# Reading an antibody interface, edit by edit

The starting design is an antibody Fv with a heavy chain (HC) and a light chain (LC). Its target is a ribosomal protein/NADH dehydrogenase domain-containing protein from Tieghemiomyces parasiticus, possibly just one domain of it.

Target sequence: MSLPLRVQKVVKNLITGPGAVALPKRVAEIAVQFPKKGGNITAKQFAETIVPRLQFSNPQVHFSVGRLGTGWDEGINVVFDDATQANIPVGDGNLEEVYKNFTEAVAEGPAPST

Starting design: VH: DVQLQESGPSLVKPSQTLSLTCSVTGDSIEYNQWSWIRKFPGNRLEYMGYVSFVGMTYYNPSLKSRISITRDTSKNQYYLDLNSVTTEDTATYYCANLPQGYWGQGTLVTVSA VL: DIVLTQSPATLSVTPGNSVSLSCRASQSIKARLHWYQQKSHESPRLLIKYARILQSGIPSRFRGRGRGTRFRLSINSVETEDFGMYFCQQSYSQNLTFGGGTKLEIK

This is the structural model for those sequences.
């Protein structure tokens, strides 16, 4: 049984490339925030290409994409299982730099207390 | 400002399909997870499911055979279809973006013969 | 399913007094517990995410704490606008569940 070619291309784009990874189980939410006007092209690229891949591979993680003024800092925000947070600024960085910083911020660290 | 508004019939007969629309303004539904939640008489809330950023869906297992959540990004709307309803489906239905805390005002749907 | 049990079901309080509402989960949900307020004829309002993160625009008299299976929402010096229903909700599993609610009413 084969899927339509268009659907096959969508699935391929979701399972390959940056963002097609399993996140550490302690990651609970990722919130991408960017300005209401002018936008940040890299934050938008992260939301359009990286987030769908992360969501596909990590269905238990909550994702949101929004504009500033919702209680989040600009950039990529990560909430962990212990309610601690990290913010990865986007600034003038390119997508590759932002993705690298994101992966380092969520990287597997020392095991949490049990 | 993001606003969600439910619309659809307030009265549905048993065995029919309950169909609701959520109209979203102030942001694009191309992003985020978009949920349906219902509140029964007696204040019990039940999560029904979502449609997500890439069109993926999740449905509450108790509803899985009857529920469908879809979207139309060109209209900035998403939809609930609940098949084969009974009087036990009488509830106030909310659309919501749960991670950001946005909810519609709710619409009461009564299922009665 | 993860069952959330809220207590008490009803809490009567004189404005100015402080209260604590309880939510217990049937299994550990880490800190993935959220609190909502719902007043009559209004939609739910998100107060606290992840057990303790106060949301923008919510008064500082609201405080959440807990992890694992036991969670509390505290309201320091209850004001008249605080009366209504309070629900907890977990996001540990994809099948999100809500508590049965606590009605906060004037004594």
């Amino acid at each position: 049984m084969s899927l339509p070619l268009r659907v096959q291309k969508v699935v391929k784009n979701l399972i390959t490339g940056p963002g097609a990874v399993a996140l550490p189980k302690r990651v609970a939410e990722i919130a991408v925030q960017f300005p209401k006007k002018g936008g940040n092209i890299t934050a938008k690229q992260f939301a359009e290409t990286i987030v769908p891949r992360l969501q596909f591979s990590n269905p238990q993680v909550h994702f949101s994409v929004g504009r500033l003024g919702t209680g989040w800092d600009e950039g990529i925000n990560v909430v962990f299982d212990d309610a601690t947070q990290a913010n990865i600024p986007v600034g003038d960085g390119n997508l590759e730099e932002v993705y690298k910083n994101f992966t380092e911020a969520v990287a597997e660290g020392p095991a949490p207390s049990t | 400002d993001v606003q969600l508004q439910e619309s659809g019939p307030s009265l549905v007969k048993p065995s029919q399909t309950l169909s609701l629309t959520c109209s979203v303004t102030g942001d694009s539904i191309e992003y985020n997870q978009w949920s349906w939640i219902r509140k029964f008489p007696g204040n019990r809330l039940e999560y029904m499911g979502y449609v997500s950023f890439v069109g993926m869906t999740y449905y509450n297992p108790s509803l899985k055979s009857r529920i469908s959540i879809t979207r139309d990004t060109s209209k900035n709307q998403y939809y609930l279809d609940l098949n084969s309803v009974t009087t036990e489906d009488t509830a106030t239905y909310y659309c919501a973006n749960l991670p950001q805390g946005y909810w519609g005002q709710g619409t009461l749907v009564t299922v009665s013969a | 399913d993860i069952v959330l049990t809220q207590s008490p079901a009803t809490l009567s309080v004189t404005p100015g007094n402080s209260v604590s509402l309880s939510c217990r989960a049937s299994q550990s949900i880490k800190a993935r517990l959220h609190w909502y307020q719902q007043k009559s004829h209004e939609s739910p309002r998100l107060l606290i995410k992840y057990a303790r993160i106060l949301q923008s625009g919510i008064p500082s008299r609201f405080r959440g704490r807990g992890r694992g299976t036991r969670f509390r929402l505290s309201i320091n010096s209850v004001e008249t606008e605080d009366f209504g229903m309070y629900f907890c909700q977990q996001s540990y599993s994809q099948n999100l569940t809500f508590g049965g609610g606590t009605k906060l009413e004037i004594k």

Numbering is sequential along each chain. Binder residues carry HC or LC, and all others are the target's.

The HC lies against a helical stretch bearing Glu48, Pro52, Gln55 and Phe56, and reaches a strand at Ser64 and Val65. The LC covers Ala28, Val79 and Ala83 and forms salt bridges with Glu29 and Asp81.

All structures and binding outcomes here are computed, and none has been measured. Each candidate is built on, and compared with, the best design so far.

## 1. LC Y50F

What does LC Y50F do to the predicted interaction with the target?

Nothing notable; the starting design stays. Phenylalanine keeps the ring against Ala28, Glu29, Val79 and Ala83 but cannot hydrogen-bond to Glu29. Some HC contacts with Ala47, Glu48 and Gln55 also lapse. The hydroxyl seems dispensable.

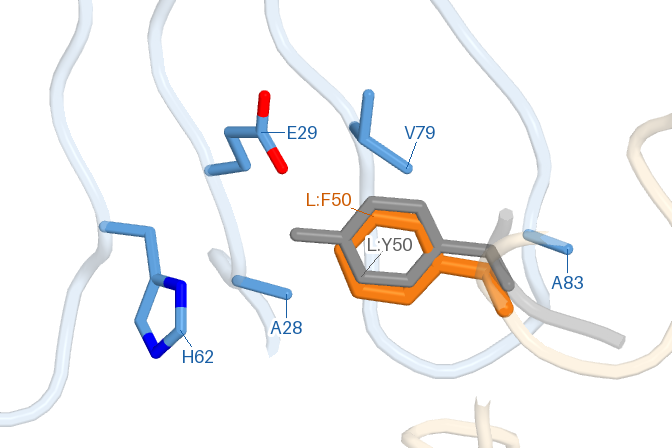
LC Y50F is shown with the old side chain gray, the new one orange, and target residues including Ala28, Glu29 and Val79 blue. The close-ups each come from a single predicted structure, whose polar contacts are dashed; some don't hold up in repeat predictions, and the text doesn't count them.

## 2. HC Q33E

What happens to predicted binding with HC Q33E?

It improves, and the edit is carried forward. HC Gln33 only grazes Gln55, His62 and Phe63, whereas glutamate hydrogen-bonds to His62 and the Phe63 backbone. A carboxylate offers two accepting oxygens at much the same size, which probably suits the donors on this strand.

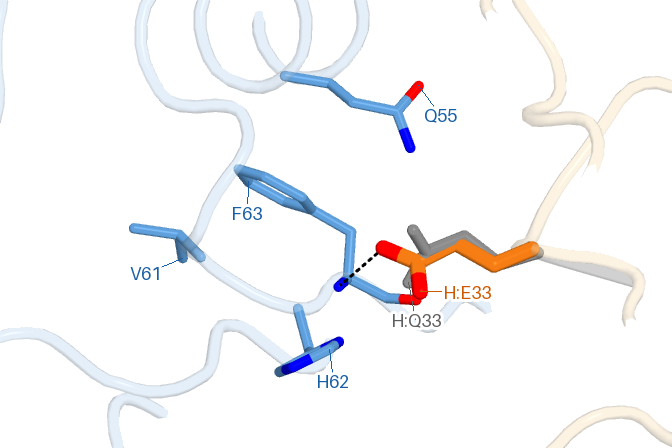
HC Q33E is shown with Gln55, His62 and Phe63.

## 3. HC F53L

With HC F53L, is predicted binding tightened or loosened?

Tightened, by the look of it, so this edit joins HC Q33E. Leucine rests on Val51, Pro52 and Gln55 just as phenylalanine does, while LC Ser91 leaves His62. A smaller hydrophobic side chain may fit the helix more comfortably, but the contacts alone do not explain the gain.

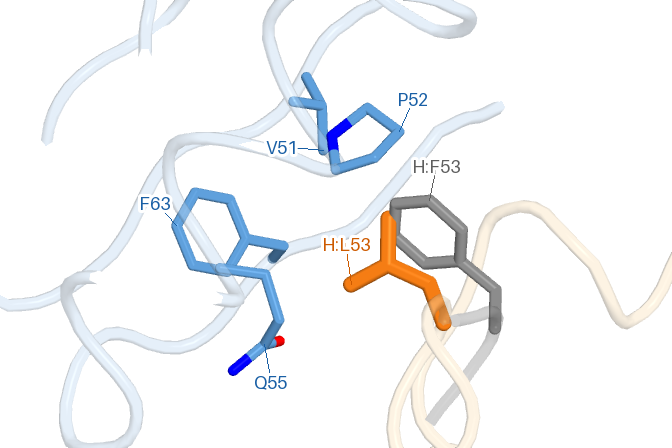
HC F53L is shown with Val51, Pro52 and Gln55.

## 4. LC A31K

Is predicted binding increased, decreased or unchanged by LC A31K?

Decreased, so alanine stays. Lysine preserves the backbone hydrogen bond with Asp81 and the contact with Asp82, and also reaches Ala83. It forms no salt bridge with either aspartate, however, and LC Arg52 loses its bond to the Asp82 backbone. The longer side chain may disturb that neighbour.

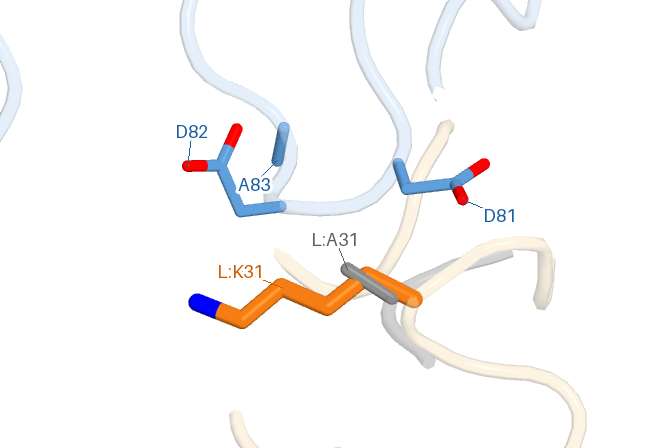
LC A31K is shown with Asp81, Asp82 and Ala83.

## 5. HC D27T, L53R and Q100Y, with LC R32Y

What do HC D27T, L53R and Q100Y, plus LC R32Y, do to the predicted interaction?

They loosen it greatly, and none is kept. Beforehand, HC Asp27 brushes Val65 and Gly66, HC Leu53 lies on the helix, HC Gln100 meets Ser64, and LC Arg32 pairs with Asp81. The candidate cannot be placed reliably, so its contacts are unknown. Arginine may sit poorly beside nonpolar Val51 and Pro52, but no single edit can be blamed.

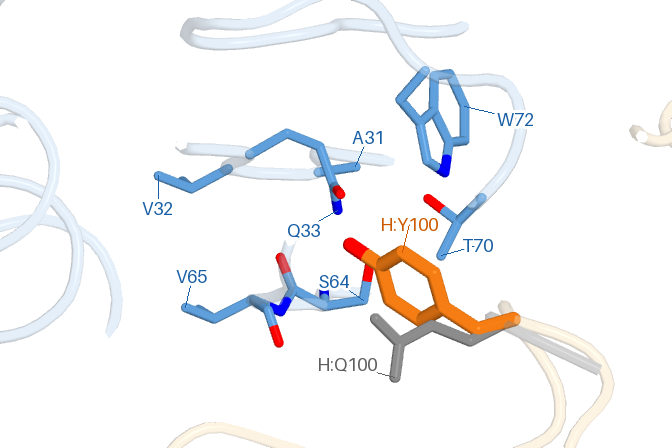
HC Q100Y is overlaid on the earlier design's pose, with Gln33, Ser64 and Trp72.

## 6. HC Q100L

What happens to predicted binding if we go with HC Q100L?

It is roughly unchanged, and glutamine stays. Both side chains lean on Ser64, which suggests that this contact does not need a polar amide.

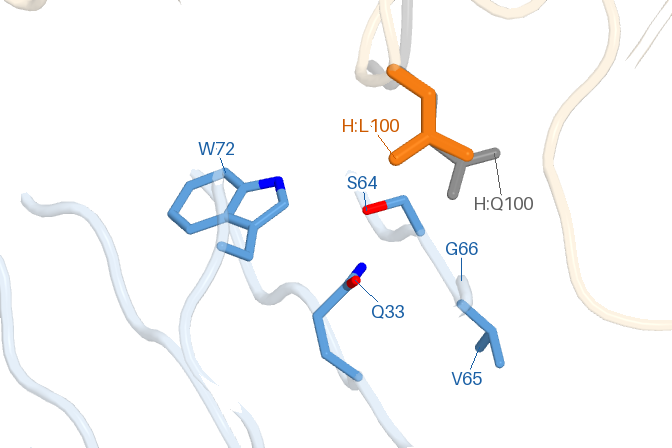
HC Q100L is shown with Ser64, Val65 and Trp72.

## 7. LC R32Y

With LC R32Y, is modelled binding tightened or loosened?

Seemingly neither, so arginine remains. Tyrosine touches Ala28 and Asp81 but gives up the Asp81 salt bridge and the hydrogen bonds to the Lys25 and Val27 backbones. LC Lys30 now pairs with Asp81, perhaps compensating. This edit alone therefore does not account for candidate 5.

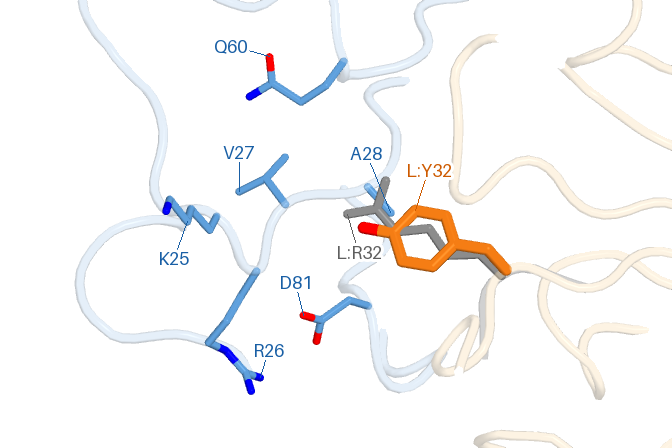
LC R32Y is shown with Lys25, Val27, Ala28 and Asp81.

## 8. HC L53I

Does HC L53I leave predicted binding increased, decreased or unchanged?

Unchanged, and leucine stays. Isoleucine trades Val51 and Pro52 for Phe63, keeps touching Gln55 and hydrogen-bonds to it through its own backbone. LC Ser91 also regains His62. The gains and losses appear to balance.

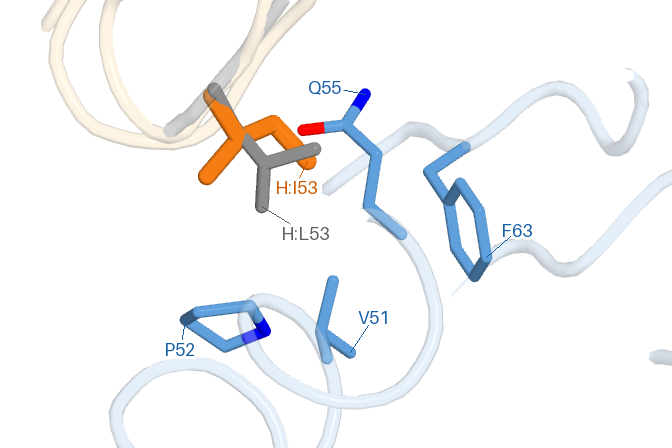
HC L53I is shown with Val51, Pro52, Gln55 and Phe63.

## 9. HC V54Y

What does HC V54Y do to the modelled interaction?

It loosens it, so valine stays. Tyrosine retains valine's contacts with Leu14 and Pro52 and adds Val10, while the LC gains contacts at Gln60 and His62. However, HC Leu53 leaves Val51 and Gln55, and HC Glu33 loses its Phe63 bond. The bulky ring may unseat its neighbours.

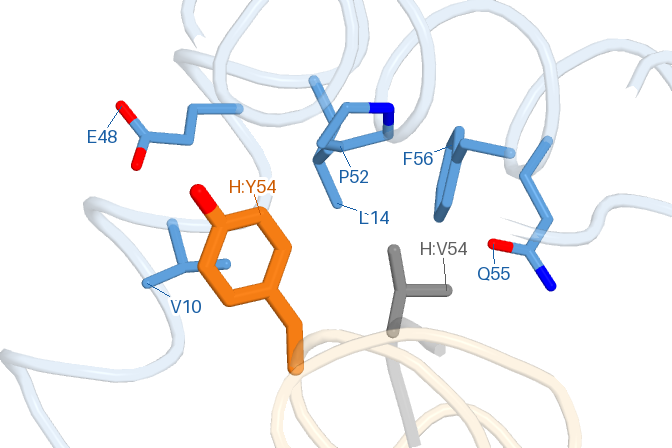
HC V54Y is shown with Val10, Leu14 and Pro52.

## 10. LC Y50K

What happens to predicted binding with LC Y50K?

It gets much weaker, and the edit is dropped. LC Tyr50 spans Ala28, Glu29, Val79 and Ala83, but no dependable arrangement emerges with lysine. Although lysine could in principle pair with Glu29, a flexible charged chain probably makes a poor cover for this mostly nonpolar patch.

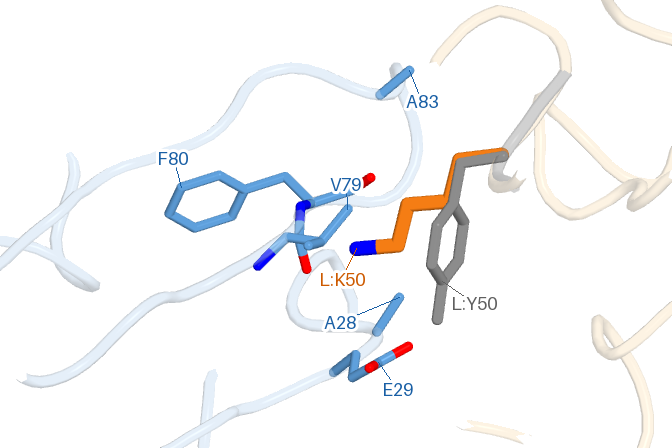
LC Y50K is overlaid on the earlier design's pose, with Ala28, Glu29, Val79 and Ala83.

## 11. HC Y31G and Y102M, with LC K30S and I53S

With HC Y31G and Y102M, plus LC K30S and I53S, is predicted binding tightened or loosened?

Greatly loosened, and none is kept. In the best design so far, HC Tyr31 engages Glu48 and Val65, HC Tyr102 skims Thr70, LC Lys30 meets Asp81, and LC Ile53 meets Gln85. The candidate's placement is too uncertain to read. Shrinking several side chains plausibly removes useful packing, but their shares cannot be separated.

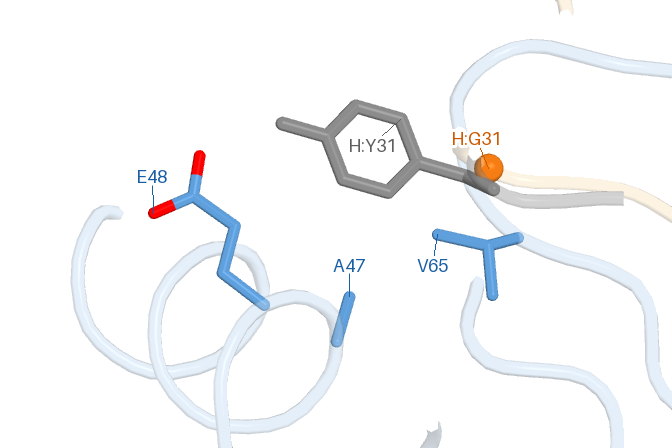
HC Y31G is shown with Ala47, Glu48 and Val65.

## 12. HC D27N, Y50P and M56Q, with LC K30D

Is predicted binding increased, decreased or unchanged by HC D27N, Y50P and M56Q, plus LC K30D?

Sharply decreased, so the set is dropped. LC Asp30 puts a negative charge beside Asp81, where lysine offers a positive one. The LC Arg32 salt bridge disappears, as does the HC Glu33 bond to Phe63.

HC Pro50 makes no stable contact where tyrosine brushes Pro59, and HC Gln56 still meets Phe56. New hydrogen bonds, from HC Asn27 to the Val65 backbone and from HC Gln100 to Glu29 and Ser64, do not rescue the candidate. Charge repulsion and proline's backbone constraint are plausible causes, though neither is isolated.

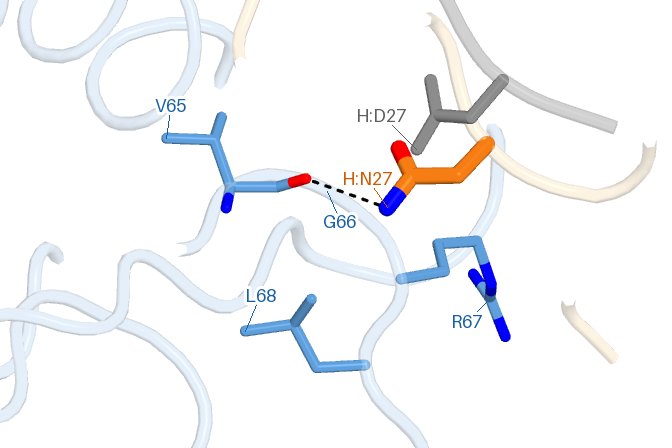
HC D27N is shown with Val65, Gly66 and Arg67.

## 13. LC Y50I

What does LC Y50I do to the predicted interaction?

It loosens it greatly, and tyrosine stays. Isoleucine keeps Val79 and Ala83 but misses Ala28 and Glu29. Despite some new LC contacts, HC Glu33 loses its hydrogen bonds and LC Ala31 its backbone bond with Asp81. Hydrophobicity without the ring's reach seems insufficient.

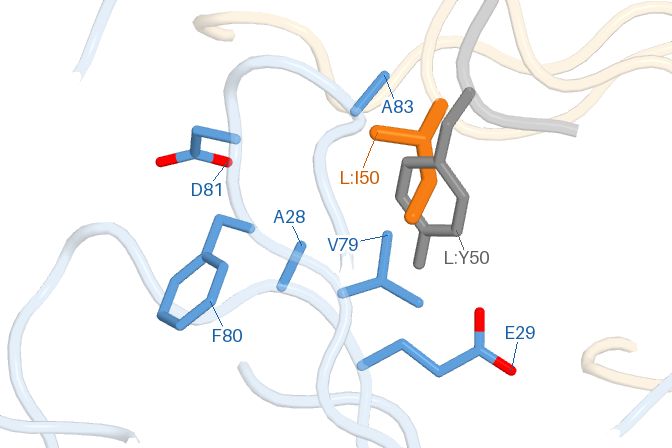
LC Y50I is shown with Ala28, Glu29, Val79 and Ala83.

## 14. LC Y50A

What happens to modelled binding if we go with LC Y50A?

It gets much weaker, so the edit is dropped. Of tyrosine's partners, alanine reaches only Ala83, and HC Glu33 loses its Phe63 bond. LC Lys49 settles against Glu29 and LC Arg32 bonds to the Gln60 backbone, but these apparently cannot replace the ring's broad surface.

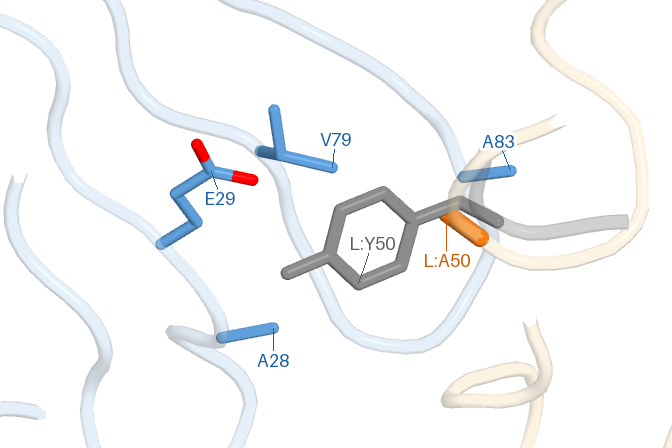
LC Y50A is shown with Ala28, Glu29, Val79 and Ala83.

## 15. LC Y50F

With LC Y50F, now alongside HC Q33E and F53L, is predicted binding tightened or loosened?

Seemingly neither, and tyrosine remains. Phenylalanine covers the same patch and loses only the Glu29 hydrogen bond. Set beside the lysine, isoleucine and alanine results, this points to the aromatic ring as the feature that matters.

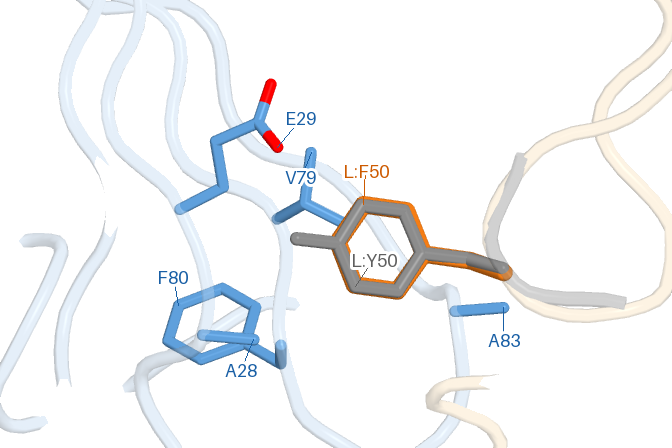
LC Y50F is shown with Ala28, Glu29, Val79 and Ala83.

## 16. HC Y31W, S52N, V54I and Q100R

Is predicted binding increased, decreased or unchanged by HC Y31W, S52N, V54I and Q100R?

Increased, and all four are carried forward. HC Trp31 gives up tyrosine's hydrogen bond to Glu48 but covers Ala47 as well as Glu48 and Val65. HC Ile54 keeps Pro52 and exchanges Leu14 for Gln55 and Phe56. HC Asn52 and HC Arg100 touch Gln55 and Ser64 respectively, like their predecessors.

Fuller packing along the helix may explain the gain, but credit belongs to the group. The bonds from HC Glu33 to Phe63 and from LC Arg32 to Val27 are lost, so neither seems essential.

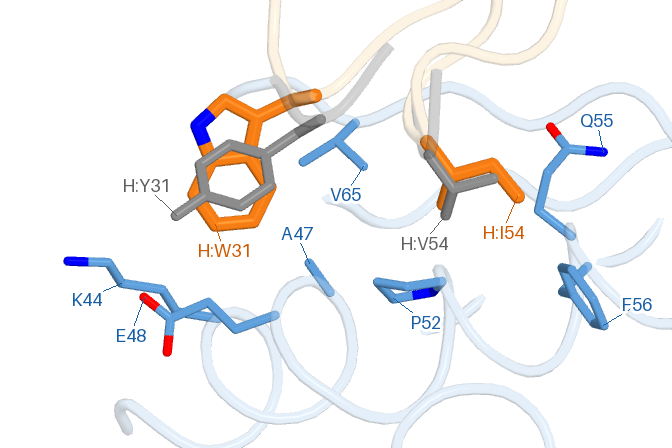
HC Y31W and V54I are shown with Ala47, Glu48, Pro52, Gln55, Phe56 and Val65.

## 17. HC Y50H

What does HC Y50H do to the predicted interaction?

Nothing notable, and tyrosine stays. In the best design so far, HC Tyr50 hydrogen-bonds to the Pro59 backbone. Histidine finds no lasting contact, and HC Met56 leaves Phe56. LC Gln94 picks up a bond to the Pro59 backbone, which, with added HC packing at His62 and Val65, may offset those losses.

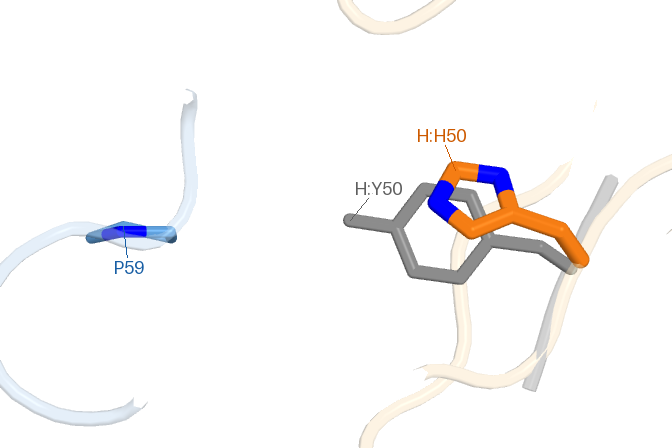
HC Y50H is shown with Pro59.

## What this target wants from a binder

Candidate 16 is the overall best, carrying HC Y31W, Q33E, S52N, F53L, V54I and Q100R with an unchanged LC. Its predicted binding is far better than the starting design's, and its interface is modelled with confidence.

Final design: VH: DVQLQESGPSLVKPSQTLSLTCSVTGDSIEWNEWSWIRKFPGNRLEYMGYVNLIGMTYYNPSLKSRISITRDTSKNQYYLDLNSVTTEDTATYYCANLPRGYWGQGTLVTVSA VL: DIVLTQSPATLSVTPGNSVSLSCRASQSIKARLHWYQQKSHESPRLLIKYARILQSGIPSRFRGRGRGTRFRLSINSVETEDFGMYFCQQSYSQNLTFGGGTKLEIK

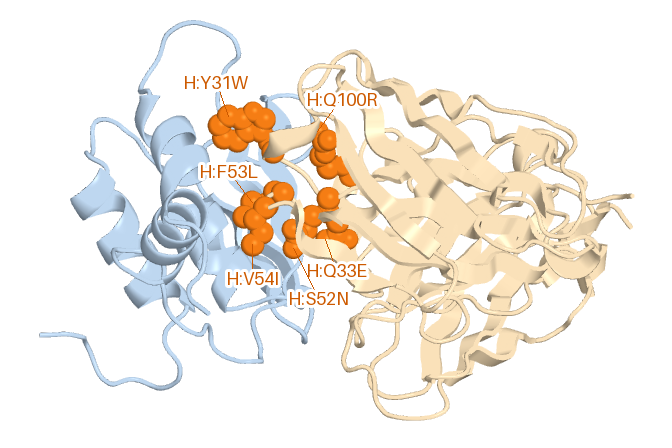
The final complex is shown with the target pale blue, the binder pale orange, and side chains that differ from the start as orange spheres.

On the HC, the predictions favor glutamate at 33, bonding to His62, and leucine or isoleucine at 53, beside Gln55. Single edits support both choices. Tryptophan at HC 31 and isoleucine at HC 54 extend the packing on the helix, but are supported only together with HC Asn52 and HC Arg100. HC 100 also tolerates leucine, and HC 50 histidine.

On the LC, they favor tyrosine or phenylalanine at 50, spanning Ala28, Glu29, Val79 and Ala83, and alanine over lysine at 31. A positive partner for Asp81 appears useful, whether LC Lys30 or LC Arg32.

The predictions argue against lysine, isoleucine or alanine at LC 50, a bulky tyrosine at HC 54 and, less certainly, a negative charge beside Asp81 or trimming several contact residues at once.